The target was an aldehyde-activating protein from Desulfuromonadales.

Target sequence: MSETMTGSCLCGAVTYTISGEVIAAANCHCNTCKKNTGAAFSTLIVVSEDDLHIDDPEKKLVEYRVSDKAVKHFCSKCGTPIYNSHVAFPGFAMVLAGSLDQPCKVAPNTNFFCSRMLPWVNDIADLENFDRLREG

Starting nanobody binder, numbered sequentially along the chain: QVQLQESGGGLVQPGGSLRLSCTASESLSDDDIVGWYRQISGKERELVARIVMLFGYIDYSDSVKGRFTITRDNTKNTVYLQMNSLKRGDTAVYYCNAHKNYRDGVEDIWGQGTQVTVSS

Computed backbone of the complex, before any changes:
Amino acid sequence: MSETMTGSCLCGAVTYTISGEVIAAANCHCNTCKKNTGAAFSTLIVVSEDDLHIDDPEKKLVEYRVSDKAVKHFCSKCGTPIYNSHVAFPGFAMVLAGSLDQPCKVAPNTNFFCSRMLPWVNDIADLENFDRLREG
Amino acid sequence: QVQLQESGGGLVQPGGSLRLSCTASESLSDDDIVGWYRQISGKERELVARIVMLFGYIDYSDSVKGRFTITRDNTKNTVYLQMNSLKRGDTAVYYCNAHKNYRDGVEDIWGQGTQVTVSS
């Protein structure tokens, strides 16, 4: 009945299992999240640190202190960001949804830092859409 | 600096109820964490309940789930802990805590504590 989620970096050196509930799911549009991911926004799920079980036998999960309060955790082999931690939210991990094996199991319901949201993000569904690449 | 003032402790019989209040001297931000901890004599301070407003999440310890309820009144800068079905094991000093998120750091602010005694 309970569905355990799993995830990994692109190269597979860092994997994880989430054993508990998703506490929150959100998109963050702040400039730091854009720079940390190289994406238009970051989609995060929040879990208890105690529920995030990382398997890193090659010791490739490394930290980068993005500020006095925030730390990025990513694979040093392939660069995939795995989770963020923040001293304002002790005991929580903010897992990057793109690293999940089951990203369709989560849906954010909140957008943070909308003042920094790229103007076209609201129109994403109205762009020209292809099931695959453009064909002909 | 934010100051926290607890009130509402006292002596109560098993099965009884109490409501604790914690008033902050300044507004608490939505990215702060506010809650209640307790220290049972001879033990370390432990979480009772906390509100993480940014996540829309209330974190209760297993020992109080279903019996205690935490609520927040932002207009009064006050956090309440409603304690029902009290047991002798709930006897402790209860502390209000604010985990403040400042631009340049974080700070844990504690109240002075209020004694709750559950006795037969």

All structures and binding effects described here were computed, and none was measured.

The first design introduced Y57W into CDR2 of the starting binder, which served as the initial template. Y57 had packed against target I23 and F92. The prediction was for far worse binding. No reliable pose emerged, and the larger indole may have fitted poorly in the space that tyrosine occupied. The template was kept.

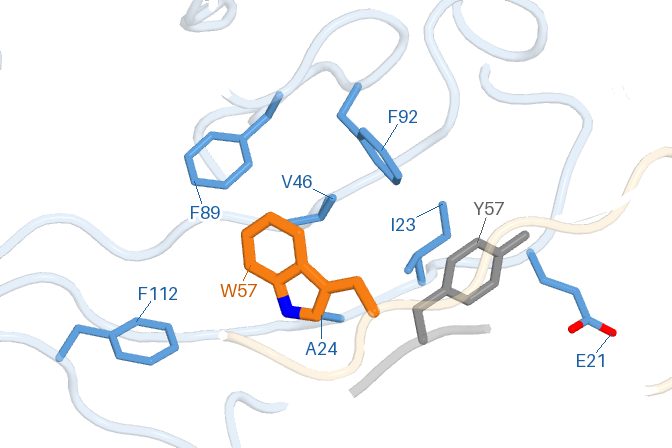
Y57W near target I23 and F92, with the old side chain in gray, the new one in orange and target residues in blue. Dashes in these pictures mark polar contacts in a single prediction; the text goes by what most predictions agree on, which may be fewer bonds.

The second design combined L54A and F55W in CDR2 with H99R in CDR3. L54 had touched target F89 and F112, and F55 had rested on a hydrophobic patch formed by target I23, A24, V46, F89 and F92. H99 had hydrogen-bonded to the backbone of target V87 and packed against A88 and P90. The predicted effect on binding was strongly negative, and the template stood. The complex could not be modelled with confidence. Added bulk at 55 or a charge at 99 might have disturbed these largely nonpolar contacts, but the substitutions were not separated.

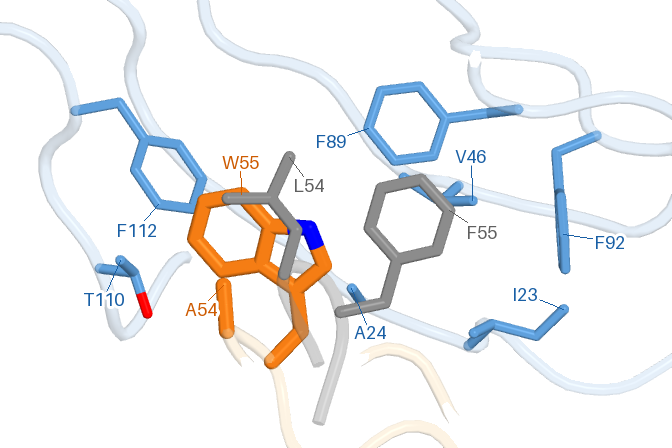
F55W and L54A overlaid on the template pose, near target I23, A24, V46, F89, F92 and F112.

The third design carried L54D, F55Y and Y57I, replacing three CDR2 residues that together covered target I23, A24, V46, F89, F92 and F112. The set was predicted to reduce affinity sharply and was dropped. Its binding mode was unresolved. Placing a carboxylate and a hydroxyl against a nonpolar surface could have been costly, as could removing the ring at 57.

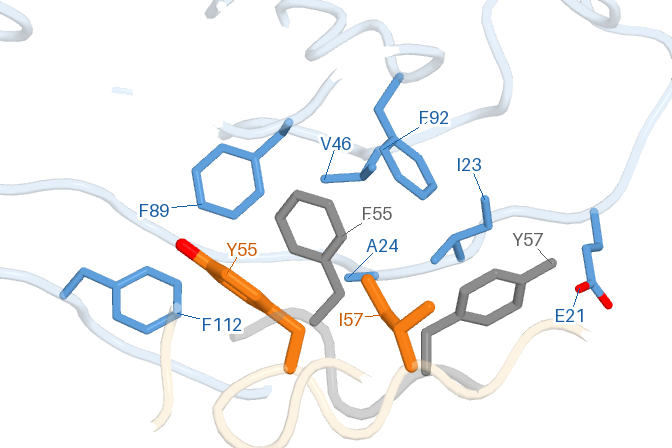
F55Y and Y57I overlaid on the template pose, near target I23, A24, V46, F89 and F92.

The fourth design joined L54A to the CDR3 substitutions H99I and G105Y. L54 had contacted target F89 and F112, H99 had engaged target V87, A88 and P90, and G105 had grazed target K69. Predicted affinity went up, and this design became the template. A54 retained only F89, while I99 gave up the hydrogen bond but still packed against A88 and P90. Y105 remained marginal, and binder V106 gained contact with target K69. Isoleucine may have suited the nonpolar alanine and proline, although no single substitution could be credited.

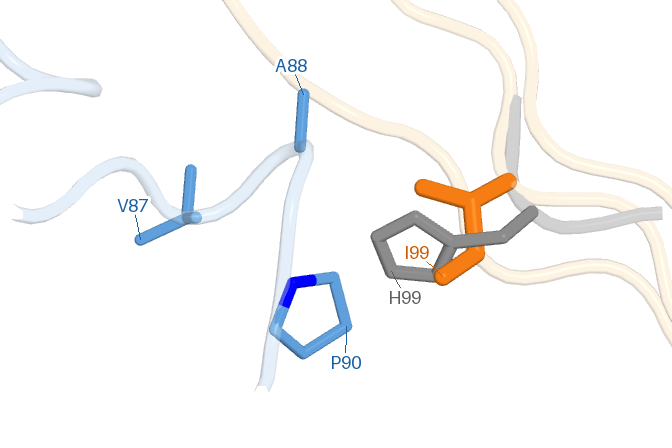
H99I beside target V87, A88 and P90.

The fifth design made the CDR1 substitution V34I, at a residue with no persistent target contact. Binding was predicted to be better, and V34I was carried forward. I34 also stayed clear of the target, so the contacts did not explain the gain. The extra methylene may have improved packing within the nanobody.

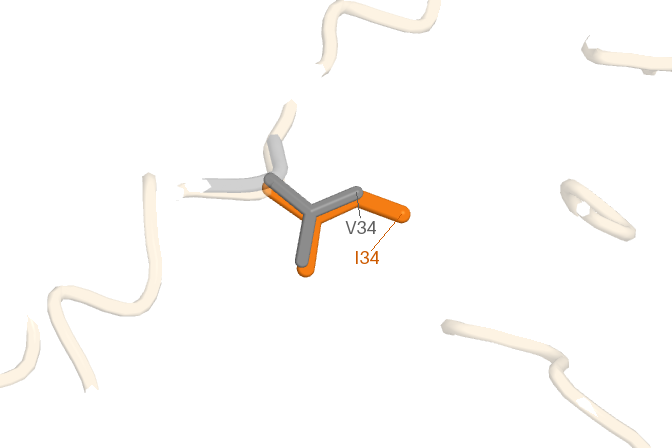
V34I, with no target residue close enough to be drawn.

The sixth design paired F55W with Y102S and R103L in CDR3. In the template, F55 covered the hydrophobic patch, and the backbones of Y102 and R103 hydrogen-bonded to target K69. The computed effect on binding was heavily unfavorable, and the template was retained. Both backbone bonds survived, as might be expected of interactions that need no particular side chain. However, W55 lost target I23, binder A54 lost target F89, and binder N101 lost its hydrogen bond to target K69. The larger ring may have shifted the binder, though the CDR3 substitutions could also have contributed.

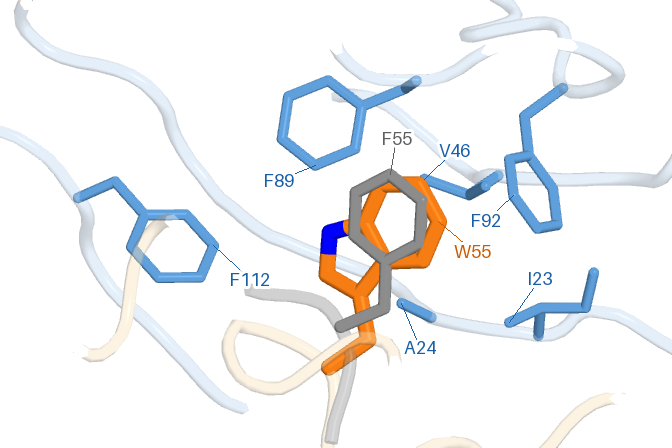
F55W among target I23, A24, V46, F89 and F92.

The seventh design introduced Y57K alone. In this template, Y57 hydrogen-bonded to target E21 as well as packing against I23 and F92. The variant was predicted to be strongly affinity-reducing and was discarded. It gave no dependable pose. Although lysine could in principle pair with E21, its flexible chain was probably a poor replacement for a flat ring against I23 and F92.

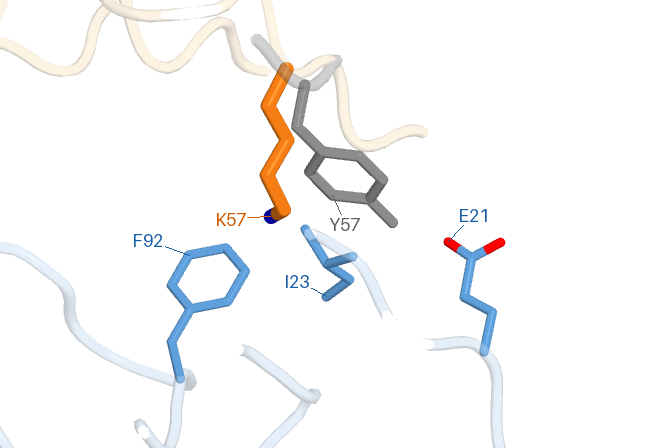
Y57K overlaid on the template pose, near target E21, I23 and F92.

The eighth design combined D31F in CDR1 with I99N. D31 had only brushed target F89, whereas I99 had packed against target A88 and P90. Predicted affinity fell steeply, leaving the template in place. The binder could not be positioned reliably. A polar amide may have served the nonpolar contact at 99 poorly, or the new ring at 31 may have interfered.

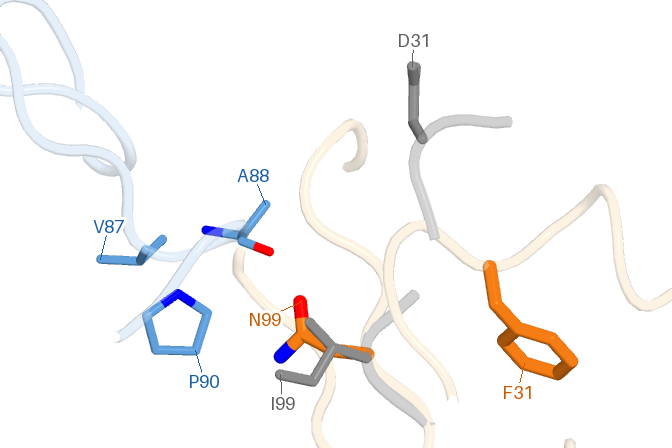
I99N and D31F overlaid on the template pose, with target V87, A88 and P90.

The ninth design carried F55Y and D59V in CDR2. F55 had occupied the hydrophobic patch, and D59 had made glancing contact with target F92. The pair was computed to bind far worse and was not retained. No trustworthy complex was obtained. Burying the tyrosine hydroxyl without a partner was a plausible cause, but D59V could not be excluded.

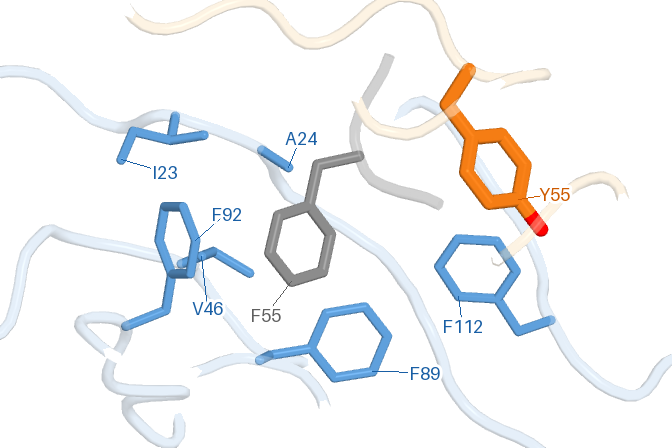
F55Y overlaid on the template pose, near target I23, A24, V46, F89 and F92.

The tenth design made three CDR2 substitutions, R50Y, F55D and Y57K. R50 had hydrogen-bonded to the backbone of target P90 and packed against F92, F55 had covered the patch, and Y57 had engaged target E21, I23 and F92. Their predicted effect on binding was severely negative, so the template stayed. The pose was uncertain. Y57K had already been unfavorable alone, and an aspartate facing the nonpolar patch seemed unlikely to compensate.

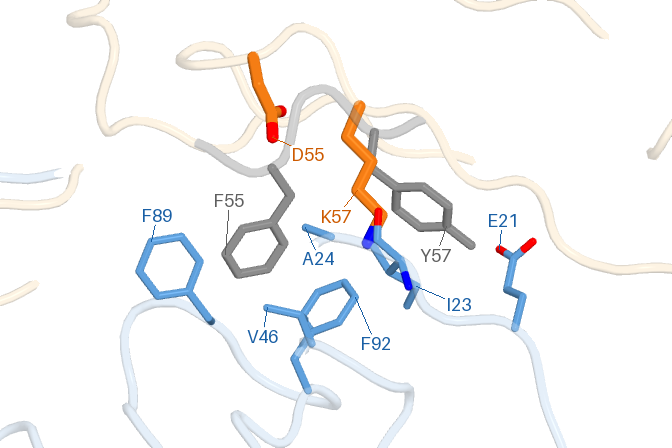
F55D and Y57K overlaid on the template pose, near target E21, I23, A24, V46, F89 and F92.

The eleventh design combined Y57W with D104T in CDR3. Y57 had contacted target E21, I23 and F92, while D104 had scarcely reached target K69. This variant was predicted to lower affinity greatly and was set aside. As with Y57W alone, no reliable pose emerged, suggesting that neither the updated template nor D104T made room for tryptophan.

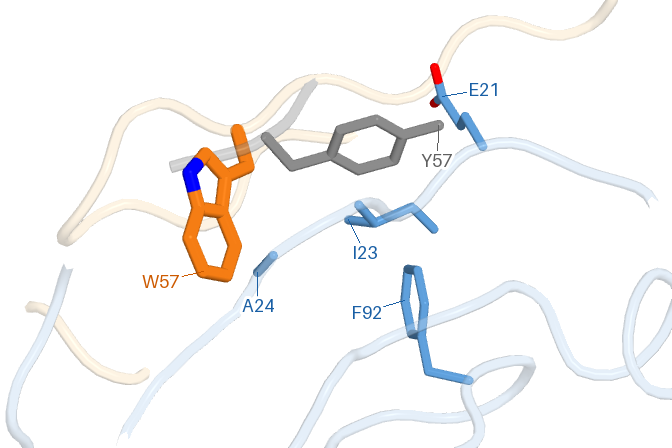
Y57W overlaid on the template pose, near target E21, I23, A24 and F92.

The twelfth design brought together I33L in CDR1, F55Y and Y57V. I33 had packed against target F89, F55 against the whole patch, and Y57 against its I23 and F92 side. Computed affinity dropped sharply, and the template was unchanged. The binding mode was again undetermined. Valine may have been too short to replace the ring at 57, but the other two substitutions confounded that reading.

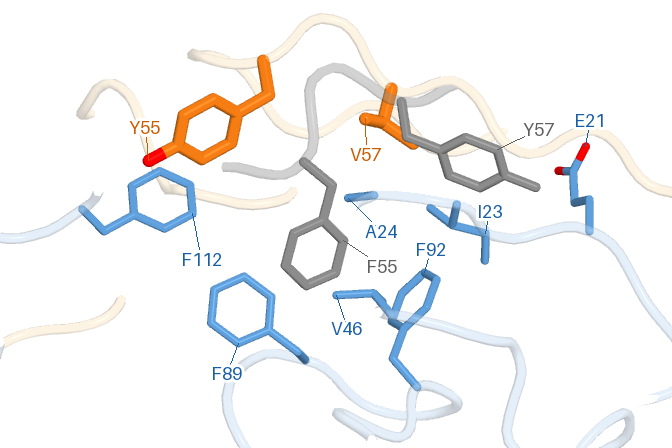
F55Y and Y57V overlaid on the template pose, near target E21, I23, A24, V46, F89 and F92.

The thirteenth design introduced L28I in CDR1 and G56R in CDR2, where neither original residue touched the target consistently. The prediction was for better binding, and both substitutions entered the template. Neither new side chain formed a lasting target contact, leaving the gain unexplained. An indirect effect on loop conformation was possible, particularly as position 56 lay between binder F55 and Y57.

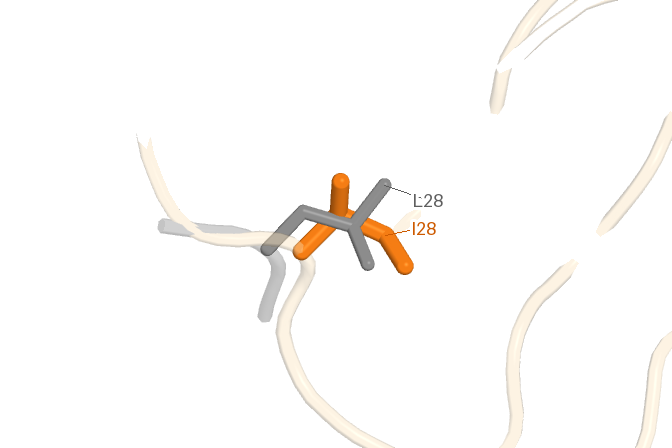
L28I, with no target residue near enough to be shown.

The fourteenth design made the CDR1 substitution D32N, at another residue without regular target contact. The predicted effect on binding was essentially neutral, and D32 was kept. N32 hydrogen-bonded to the backbone of target A88 and packed against F89. The amide supplied a donor that aspartate lacked, but the cost of shedding water may have offset the new contacts.

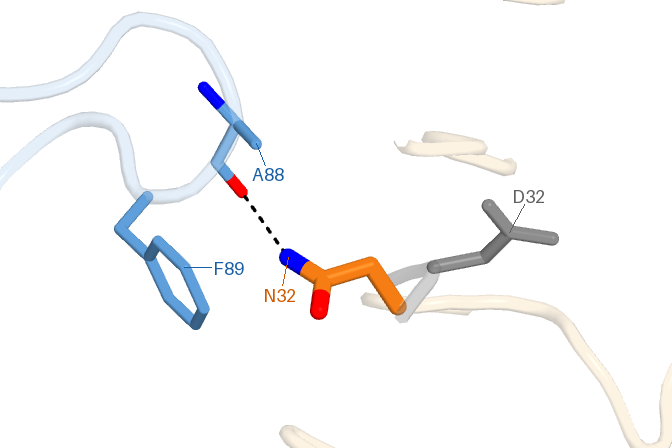
D32N beside target A88 and F89.

The fifteenth design paired I33L with F55L. I33 had touched target F89, and F55 had spanned target I23, A24, V46, F89 and F92. The variant was predicted to weaken binding considerably and was not adopted. L33 still touched F89, but L55 retained only A24 and V46. Leucine appeared too small to reach across the patch and had no ring to offer its phenylalanines, although a contribution from I33L remained possible.

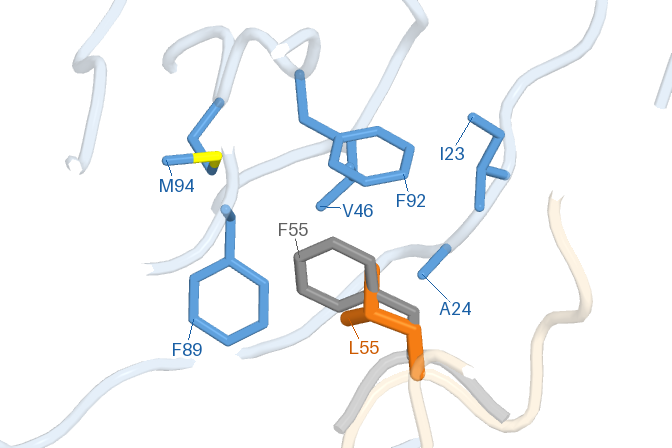
F55L near target I23, A24, V46, F89 and F92.

The sixteenth design combined Y57E with R103Y. Y57 had packed against target I23 and F92, with no bond to E21 in this template, and the R103 backbone had hydrogen-bonded to target K69. Predicted affinity went down steeply, and the template was retained. No credible pose was found. Glutamate would have removed the ring and placed a negative charge near target E21, though its effect was not separated from that of R103Y.

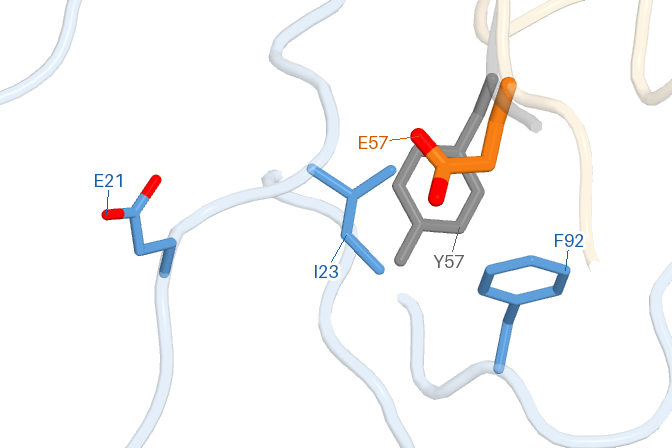
Y57E overlaid on the template pose, near target E21, I23 and F92.

The best design overall was the thirteenth, carrying L28I, V34I, L54A, G56R, H99I and G105Y. Its interface was modelled with confidence, and it was predicted to bind far better than the starting nanobody.

Final binder sequence: QVQLQESGGGLVQPGGSLRLSCTASESISDDDIIGWYRQISGKERELVARIVMAFRYIDYSDSVKGRFTITRDNTKNTVYLQMNSLKRGDTAVYYCNAIKNYRDYVEDIWGQGTQVTVSS

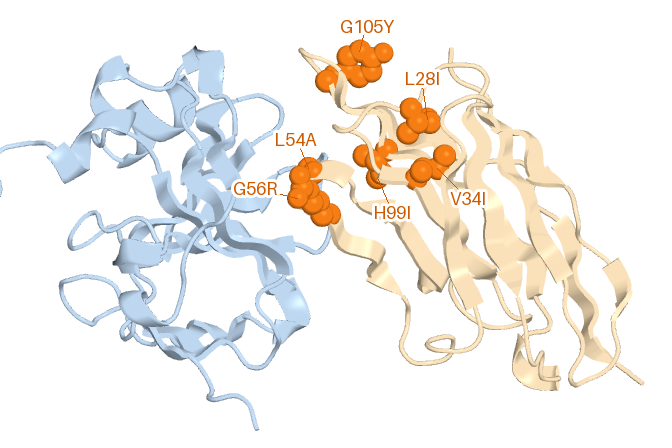
The final complex, with the target in pale blue, the binder in pale orange and side chains that differ from the start as orange spheres.

Overall, the predictions favored a binder that covered target I23, A24, V46, F89 and F92 with phenylalanine at 55 and tyrosine at 57. These were supported by binder I33, V52 and A54 against target F89, and by binder V52 and R50 against target F92, with R50 also bonding to the target P90 backbone. A small side chain sufficed at 54, and contact with target F112 was dispensable. In CDR3, the favored arrangement placed nonpolar I99 and V106 against the target loop from V87 to P90, while N101 and the backbones of 102 and 103 hydrogen-bonded to target K69.

The predictions argued against larger, smaller, more polar or charged replacements at 55 and 57, although only Y57W and Y57K were examined alone. Arginine and asparagine at 99 likewise appeared only in unfavorable combinations. An added hydrogen bond did not guarantee a predicted gain, and the gains that did occur came from designs that preserved both CDR2 rings, often through substitutions with no direct target contact.